The target is limbic system-associated membrane protein from Pancrustacea, and the sequence used here may represent just one domain of it.

Target sequence: MQYLILQVSWVRHRDIHLLTVGRYTYTSDQRFEALHSPHTEDWTLRIRYPQRKDSGIYECQISTTPPIGHPVYLTIVEPITIIIGAPDLFVNKGSTINLTCVVKYAPEPPPTMTWSHNTEIINFDSPRGGISLVTEKGPETTSRLMIQKAVPSDSGIYRCEPSNANPSSIKVHVVNEIEKGNDNDNDVTSNASFSNSGENYLA

The starting binder is a helical minibinder of 82 residues: DSFVERLRRKRRELMGKLKAGEDVKPHELVLLFFPVQKLLELGAMSKAVADDTLAVVKRVKENMPEVAERAQRVIDAIRAAQ

Backbone model:
């Protein structure tokens, strides 16, 4: 910005509330802070522990003639965990169970992701064999559990638990080719939770 | 309520404090200047409201040297919209 010596103020549109004046935090809500990078014209609004109610328009105002304002739209989202094919997956005996867990809207890829079967953490070294896991970290982290040569004892509840989001579950039904199980009473529960690592910056 | 109505309410609140002689800190005057600026940009300030606002901002300029330049910019904006 060519107006380095001019005052910058941040105003929230929702209630026409003054957040900051220069580096001074005017609002009583201590989560808000104005940051100015030294030797630049960049002013940033930092919001700690953001909540969904913080979504909306924030405007940085510069005291010029005419005054210059830069509105910024903030959308706060919560991480969710999804297992593809929930709530019920039917797999023929002898085929491969292929479960894909996706974590969306997390502020960072989950450091760990855990799979369990009927409350027991999956043991990839078990004598059962044929169990493998592929995890691809990114903006939408995926964890893919594969169980080869499915048997009826592989049936049950599979749960994917990222370290930074709520878990999700799927009921797997391993069936014989002449026998059909058709019990779809399980629901996948999506729980909204907010990452508490949580600084969001507006420019 | 609408964005225009939120702006009008904030302007009225600050105008009322200033007319009543309440102690308004210089940095709090952004809560008058910002709504006035936005209402002018949106064409949502009547002549009567503009004239009343102008009178108060002129007194702010005279009585509060800390914001006199910013107050002058608001005065100029009101006049240009008329």
């Amino acid at each position: 910005m060519q107006y380095l010596i001019l005052q910058v103020s941040w105003v929230r549109h929702r209630d026409i509330h003054l957040l900051t004046v220069g580096r001074y935090t005017y609002t009583s809500d201590q989560r808000f802070e104005a940051l100015h990078s030294p030797h630049t014209e960049d002013w940033t609004l930092r919001i700690r522990y953001p909540q969904r109610k913080d979504s909306g328009i924030y405007e940085c105002q510069i005291s010029t003639t005419p005054p210059i304002g830069h509105p910024v739209y903030l959308t706060i989202v919560e991480p969710i965990t999804i297992i593809i094919g929930a709530p019920d997956l039917f797999v023929n005996k002898g085929s491969t169970i292929n479960l894909t867990c996706v974590v969306k809207y997390a502020p960072e890829p989950p450091p760990t992701m855990t799979w369990s079967h009927n409350t027991e953490i999956i043991n990839f070294d078990s004598p059962r064999g044929g169990i493998s896991l592929v995890t691809e970290k990114g903006p939408e982290t995926t964890s893919r559990l594969m169980i080869q040569k499915a048997v009826p004892s592989d049936s049950g509840i599979y749960r994917c638990e990222p370290s930074n989001a709520n878990p999700s579950s799927i009921k797997v039904h391993v069936v014989n080719e002449i026998e059909k199980g058709n019990d779809n009473d399980n629901d996948v529960t999506s729980n909204a939770s907010f990452s508490n690592s949580g600084e969001n910056y507006l420019a | 309520d609408s964005f225009v109505e939120r702006l009008r309410r904030k302007r009225r609140e600050l105008m009322g404090k200033l007319k009543a002689g309440e102690d308004v800190k210089p940095h709090e005057l952004v809560l008058l200047f910002f709504p006035v600026q936005k209402l002018l940009e949106l064409g949502a300030m009547s002549k009567a409201v503009a004239d009343d606002t102008l009178a108060v901002v002129k007194r702010v300029k005279e009585n509060m040297p800390e914001v006199a330049e910013r107050a002058q910019r608001v005065i100029d904006a009101i006049r240009a919209a008329q």

The site combines strand residues of the target, including V11, I16, L18, E59 and Q61, with loops that carry H13, R14, Y26 and the stretch from S63 to P67. Every structure and binding effect described here comes from computation, and none has been observed in an experiment. Each design mutates the working design, meaning the best binder so far, and is compared with it.

Problem: In the starting binder, H27 on helix 2 rests against target Y24 and Y26. Binder R73 on helix 4 lies against target T64 and hydrogen bonds to T65 and the S63 backbone. What does H27F+R73Q do?

Solution: The pair is predicted to weaken binding greatly, and the binder finds no reliable placement. Glutamine lacks arginine's reach and charge, while phenylalanine lacks histidine's polar nitrogens. Either change could be responsible.

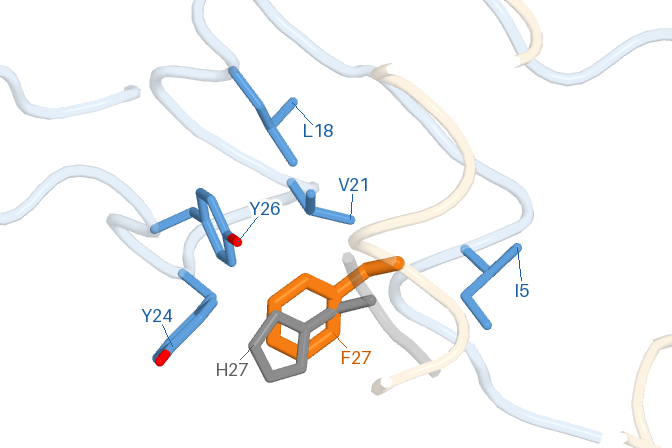
H27F near target L18, Y24 and Y26, with the old side chain gray, the new one orange and target residues blue. Each close-up shows one of several predicted models, with close polar atoms joined by dashes; the discussion ignores those that don't recur across predictions.

Problem: Binder Q37, on helix 2, leans on target P67. How does Q37P fare?

Solution: It comes out far behind in the prediction, with no trustworthy model of the complex. Proline has no backbone NH to donate within a helix, and with another proline already at binder position 35, it probably distorts this part of the binding face.

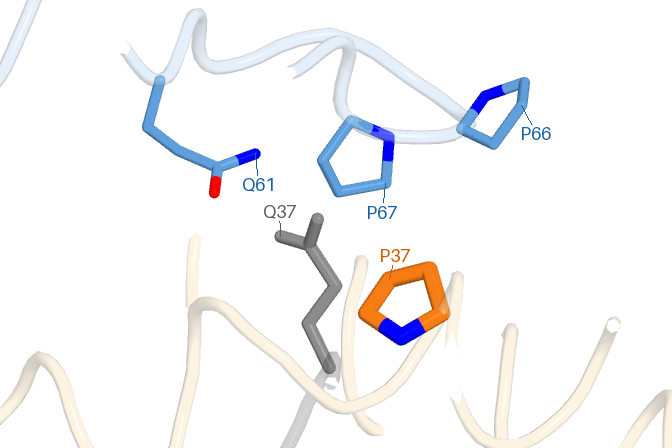
Q37P overlaid on the working design's pose, with target Q61, P66 and P67.

Problem: Binder L54 sits on helix 3 and has no lasting contact with the target. Does L54V make a difference?

Solution: It is predicted to strengthen binding, and L54V joins the working design. V54 is also out of contact, while binder E28 lets go of target Y26 and binder F34 loses target Q61. These contacts do not explain the gain, though a smaller side chain may change how the helices settle together.

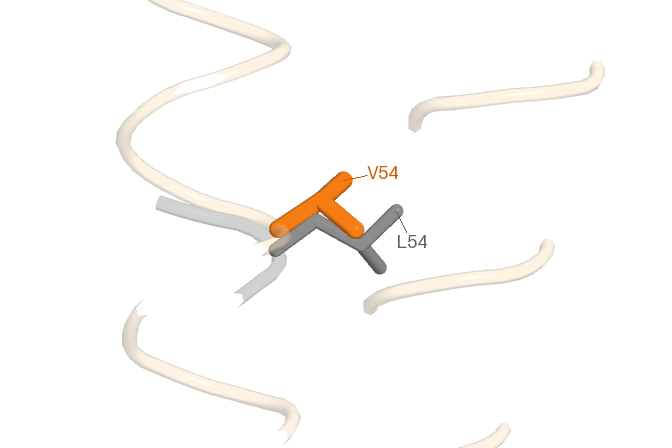
L54V, with no target residue near enough to be drawn.

Problem: Binder F34 on helix 2 lies against target V11, I16 and E59, while binder P65 sits in a loop without a stable target contact. What follows from F34L+P65R?

Solution: The prediction puts this design far behind. L34 keeps those partners and adds Q61, and R65 stays unengaged, but the binder shifts. Its E28 regains a hydrogen bond to target Y26, and its R6 loses one to the target H13 backbone. Leucine may fill the site less well than a flat ring, or the loop may need proline's stiffness.

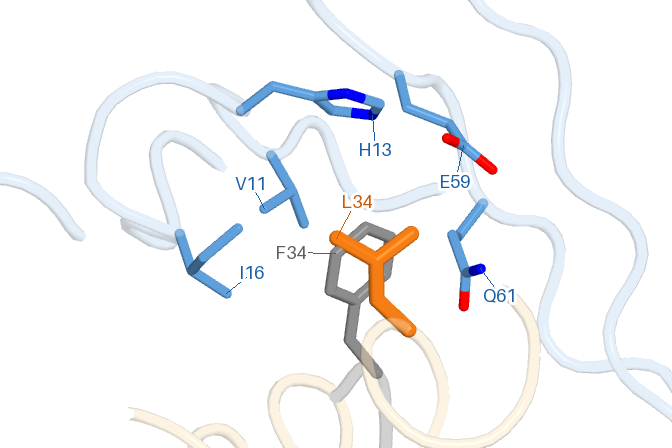
F34L among target V11, H13, I16, E59 and Q61.

Problem: In the current working design, binder R73 no longer holds a consistent contact with the target. What happens with R73L?

Solution: Predicted binding is essentially unchanged, and the mutation is not kept. L73 only grazes target T65, and binder H27 gains a hydrogen bond to target Y26. Arginine therefore seems dispensable here, at least when its replacement suits a helix as well as leucine does.

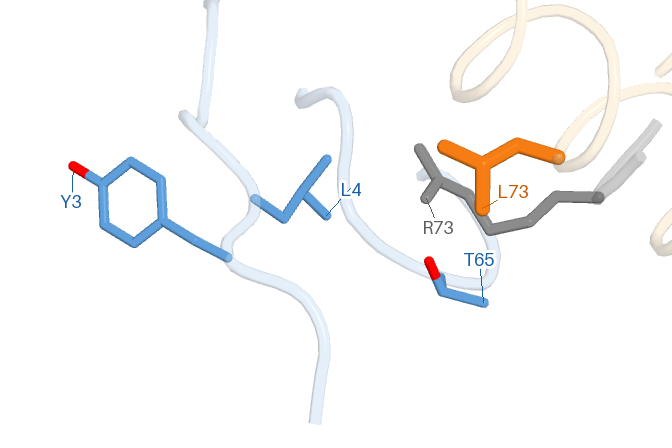
R73L beside target Y3, L4 and T65.

Problem: Binder L31 on helix 2 nestles against target L18 and Y26. What is the effect of L31V?

Solution: This small change is predicted to weaken binding severely, leaving no dependable docked structure. Valine is just as nonpolar in character, but it is shorter and branches next to the backbone. It probably cannot reach far enough to cover this hydrophobic patch.

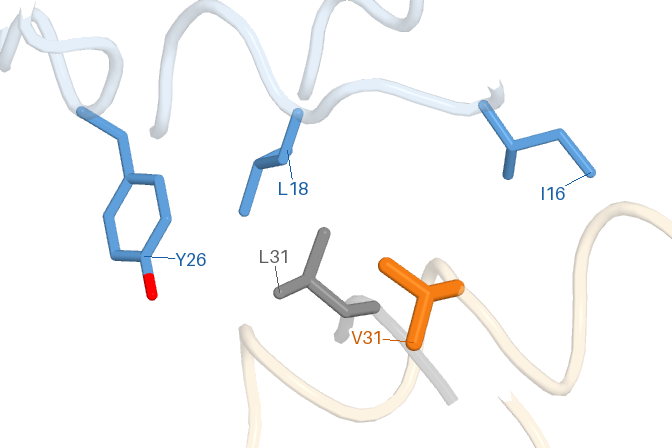
L31V with target I16, L18 and Y26.

Problem: Binder F3 on helix 1 presses against target H13 and I16, and binder E66 is a loop residue with no regular partner on the target. Where does F3Q+E66D land?

Solution: It lands far behind in the prediction. Neither new residue holds on to the target, and binder R6 loses its hydrogen bond to the H13 backbone. Losing the ring that covers target I16 is the likelier cause, although E66D cannot be ruled out.

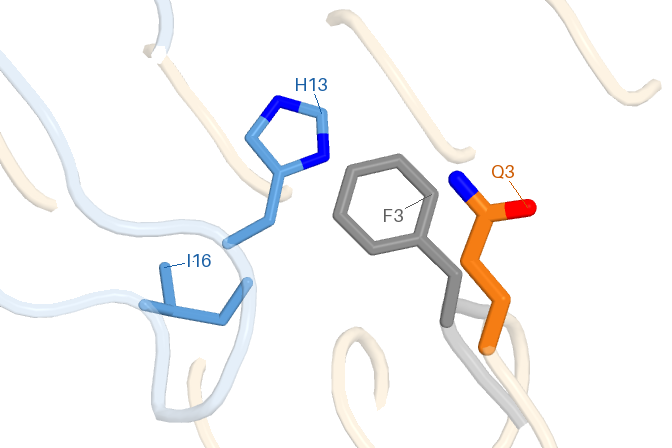
F3Q next to target H13 and I16.

Problem: Binder F34 touches target V11, I16 and E59, and a turn further along helix 2, Q37 touches target P67. What does F34E+Q37M bring?

Solution: Binding is predicted to weaken sharply, and no convincing complex emerges. Glutamate would put a negative charge against nonpolar side chains and close to the target's own E59, a plausible source of trouble. The methionine's share is unknown.

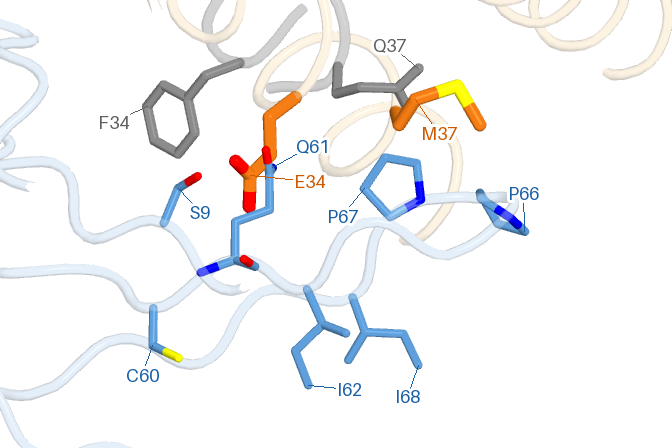
F34E+Q37M overlaid on the working design's pose, with target S9, Q61, P66 and P67.

Problem: Neither R70 nor R73, both on binder helix 4, makes a persistent target contact in the working design. How does R70W+R73S compare?

Solution: It falls well behind in the prediction, with a large drop and no reliable binding position. Lost contacts cannot account for this. A bulky tryptophan may crowd the neighboring target loop, serine may loosen the helix, or removing both positive charges may matter.

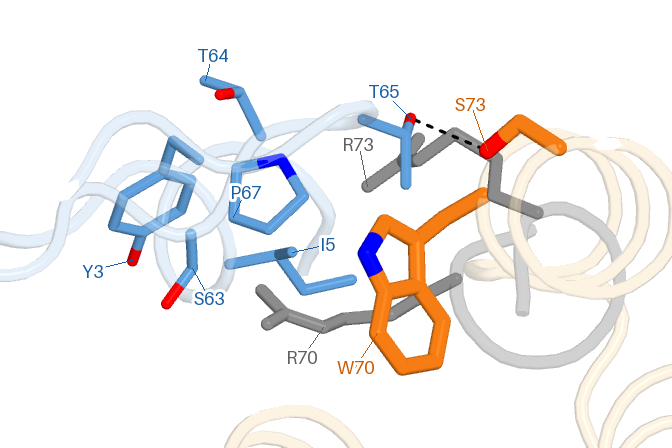
R70W+R73S near target Y3, I5, S63, T64, T65 and P67.

Problem: Binder F33 on helix 2 and A77 on helix 4 both lack a lasting contact with the target. What comes of F33R+A77E?

Solution: This design comes out ahead in the prediction, and both mutations are carried forward. R33 hydrogen bonds to the backbone of target T64, while E77 settles against target P67. Long polar side chains seem to suit this loop, offering carbon chains for packing and tips that tolerate water. The benefit cannot be divided between them.

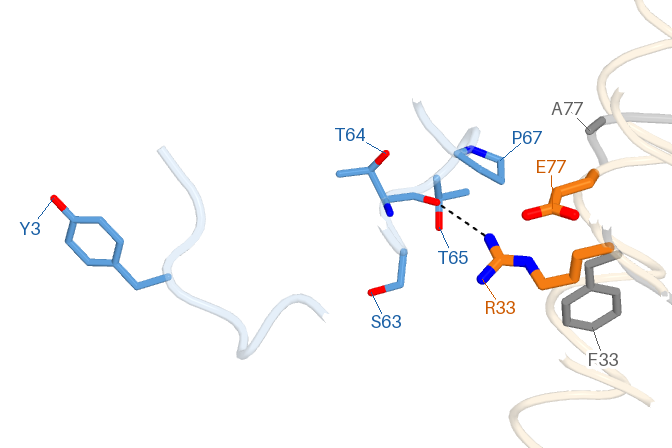
F33R+A77E with target S63, T64, T65 and P67.

Problem: Binder R6 on helix 1 hydrogen bonds to the backbone of target H13 and R14 and lies along I16. What does R6T change?

Solution: It is predicted to weaken binding substantially. T6 touches target D15 and I16 but makes neither hydrogen bond. Further away, binder R33 trades target T64 for Q61 and P67, and binder H27 loses target L18. A short, branched residue may support helix 1 poorly and alter how the binder sits, so the missing bonds need not be the cause.

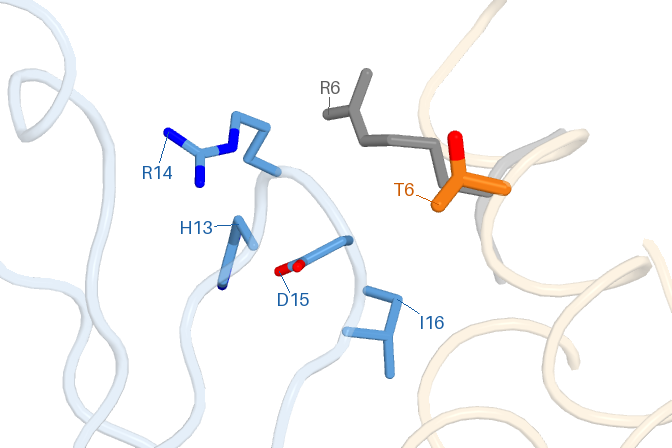
R6T beside target H13, R14, D15 and I16.

Problem: Binder F3 meets target H13 and I16, while binder F34 now meets V11, I16, E59 and Q61. How do the aromatic swaps F3W+F34Y perform?

Solution: They come out far behind in the prediction. Both rings keep their partners, and Y34 even adds hydrogen bonds to target H13 and E59. However, binder H27 loses target L18, binder E77 loses P67, and binder Q37 loses a hydrogen bond to the P67 backbone. The larger rings may nudge the rest of the binder out of place.

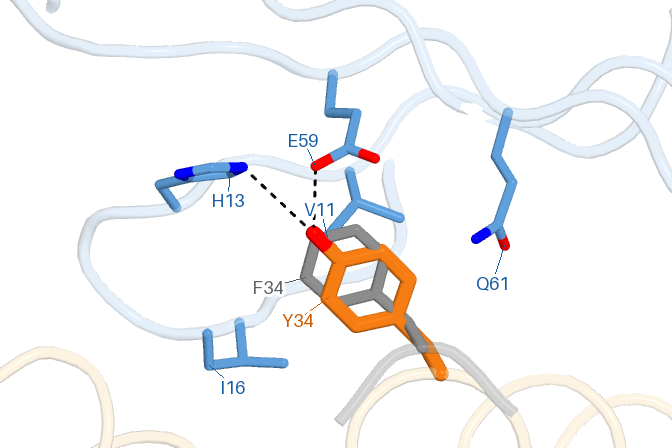
F34Y amid target V11, H13, I16, E59 and Q61.

Problem: On helix 2, binder P35 just brushes target I16. Binder Q37 rests on target P67 and hydrogen bonds to its backbone and to Q61. What is the result of P35V+Q37H?

Solution: The pair is predicted to strengthen binding and enters the working design. V35 still only brushes I16, and H37 lies against P67 without glutamine's hydrogen bonds. Binder L31 gains target V11 and binder R33 gains P67, while binder F34 loses I16. Removing proline may regularize the helix, and histidine's ring may fit well on target P67, but neither change is tested alone.

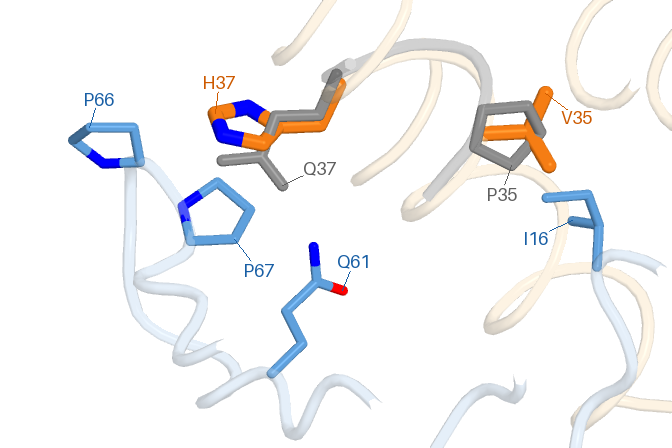
P35V+Q37H with target I16, Q61, P66 and P67.

Problem: Binder V35 skims target I16, and binder R70 now hydrogen bonds to target Q7. What does V35F+R70L do?

Solution: Predicted binding weakens. F35 makes fuller contact with I16, but L70 has no partner, and binder L31 loses target V11. The lost hydrogen bond could outweigh the new packing, or the bulky ring could displace helix 2.

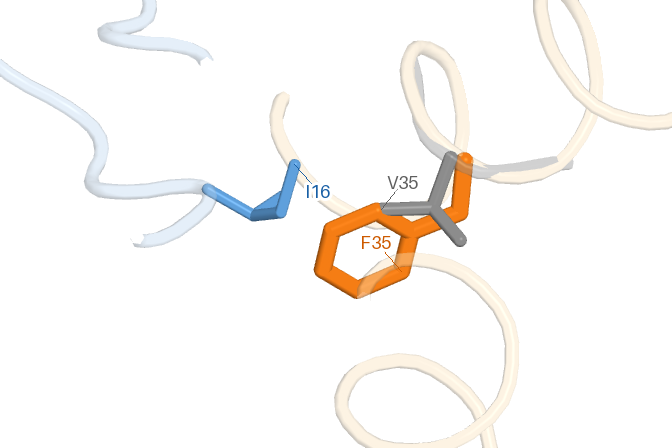
V35F next to target I16.

Problem: Binder F3 still covers target H13 and I16, and binder F34 sits on V11, E59 and Q61. How does F3V+F34L turn out?

Solution: The prediction places it a long way behind. V3 loses hold of the target, and L34 keeps V11 and Q61 but drops E59. Binder R6 loses its bond to the target R14 backbone and binder L31 loses V11, although binder R33 gains a bond to T65. Smaller aliphatic side chains probably cover too little surface at one or both positions.

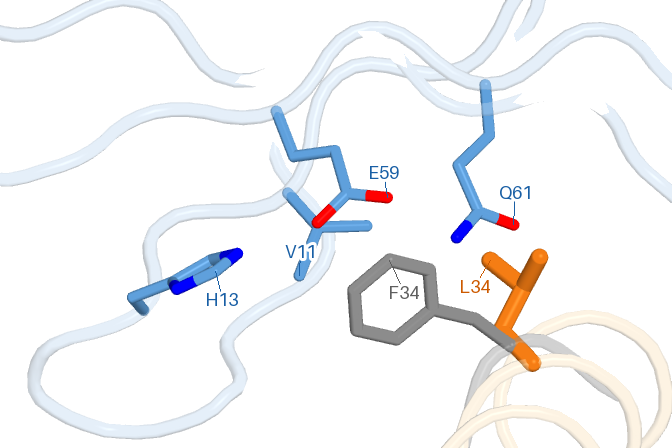
F34L with target V11, H13, E59 and Q61.

Problem: Binder R33 hydrogen bonds to the target T64 backbone and lies against P67. Does R33K change the picture?

Solution: The two designs come out about level in the prediction, and R33 stays. K33 makes only glancing contact with P67 and no bond to T64. That bond thus appears optional, and a long, positively charged side chain may be enough.

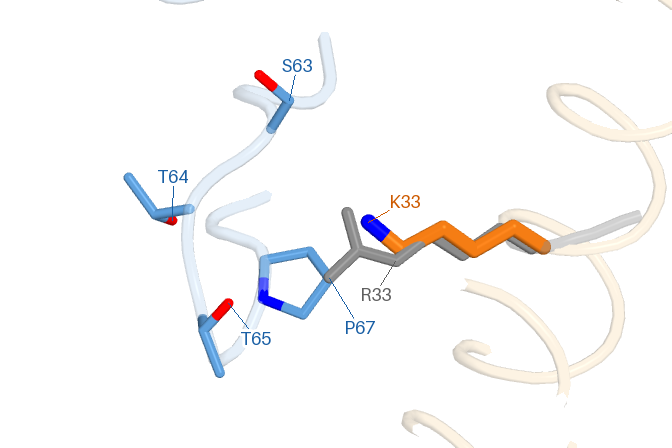
R33K near target S63, T64, T65 and P67.

Problem: Binder R6 continues to touch target I16 and hydrogen bond to the H13 and R14 backbone. What about the charge reversal R6E?

Solution: Predicted binding stays about the same, and the working design keeps R6. E6 retains the I16 contact without either hydrogen bond. Since threonine also loses those bonds and fares much worse, albeit in an earlier working design, length and helix preference probably matter more here than charge.

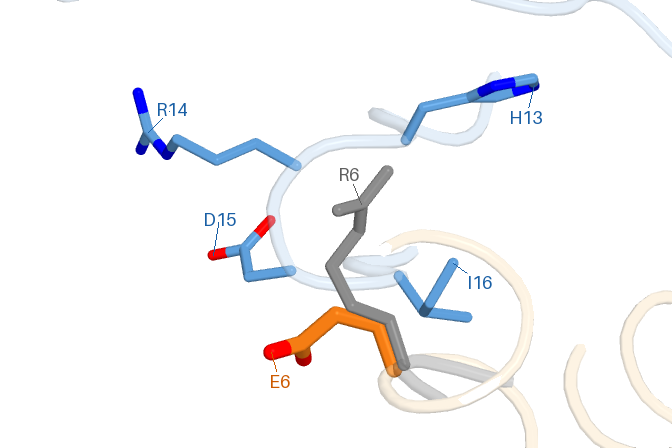
R6E beside target H13, R14, D15 and I16.

The best design overall carries F33R+P35V+Q37H+L54V+A77E. It comes out far ahead of the starting binder in the prediction, with a confidently modelled interface.

Final sequence: DSFVERLRRKRRELMGKLKAGEDVKPHELVLLRFVVHKLLELGAMSKAVADDTVAVVKRVKENMPEVAERAQRVIDEIRAAQ

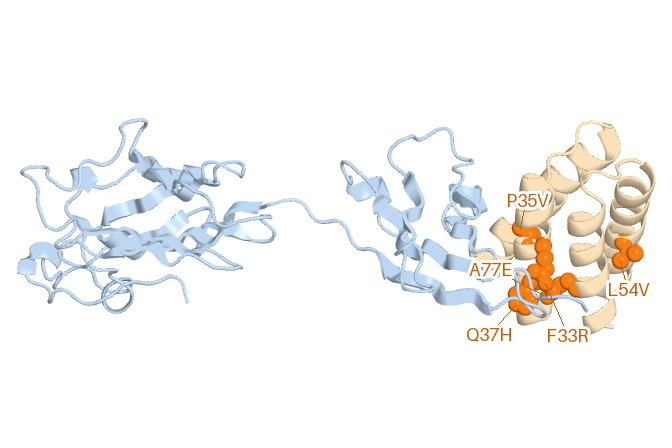
The final complex, with the target pale blue, the binder pale orange and side chains that differ from the start as orange spheres.

For this target, the predictions favor a closely fitted hydrophobic center. Binder L31 covers target V11 and L18, F34 lies on V11, E59 and Q61, and F3 covers H13 and I16. The evidence for leucine at 31 is direct. Every design that replaces either phenylalanine falls far behind, though always with a second mutation present. Binder L7, K10, H27 and V30 extend the packing, and K38 forms a salt bridge with target E59, but none of these is tested alone.

At the edges, the predictions favor long or polar side chains, with more freedom of choice. Binder R33, H37 and E77 gather around target P67, and R70 reaches target Q7. Position 33 accepts arginine or lysine, position 6 arginine or glutamate, and position 73 arginine or leucine. Valine at 54 helps without touching the target.

The predictions argue against shortening the side chain at 31, placing proline at 37 or threonine at 6, and changing the size or polarity of the rings at 3 and 34. Designs that replace R70 with a hydrophobic residue also fall behind, again in combination with other changes. Extra hydrogen bonds are a poor guide here, and preserving the fit of the whole binding face appears to count for more.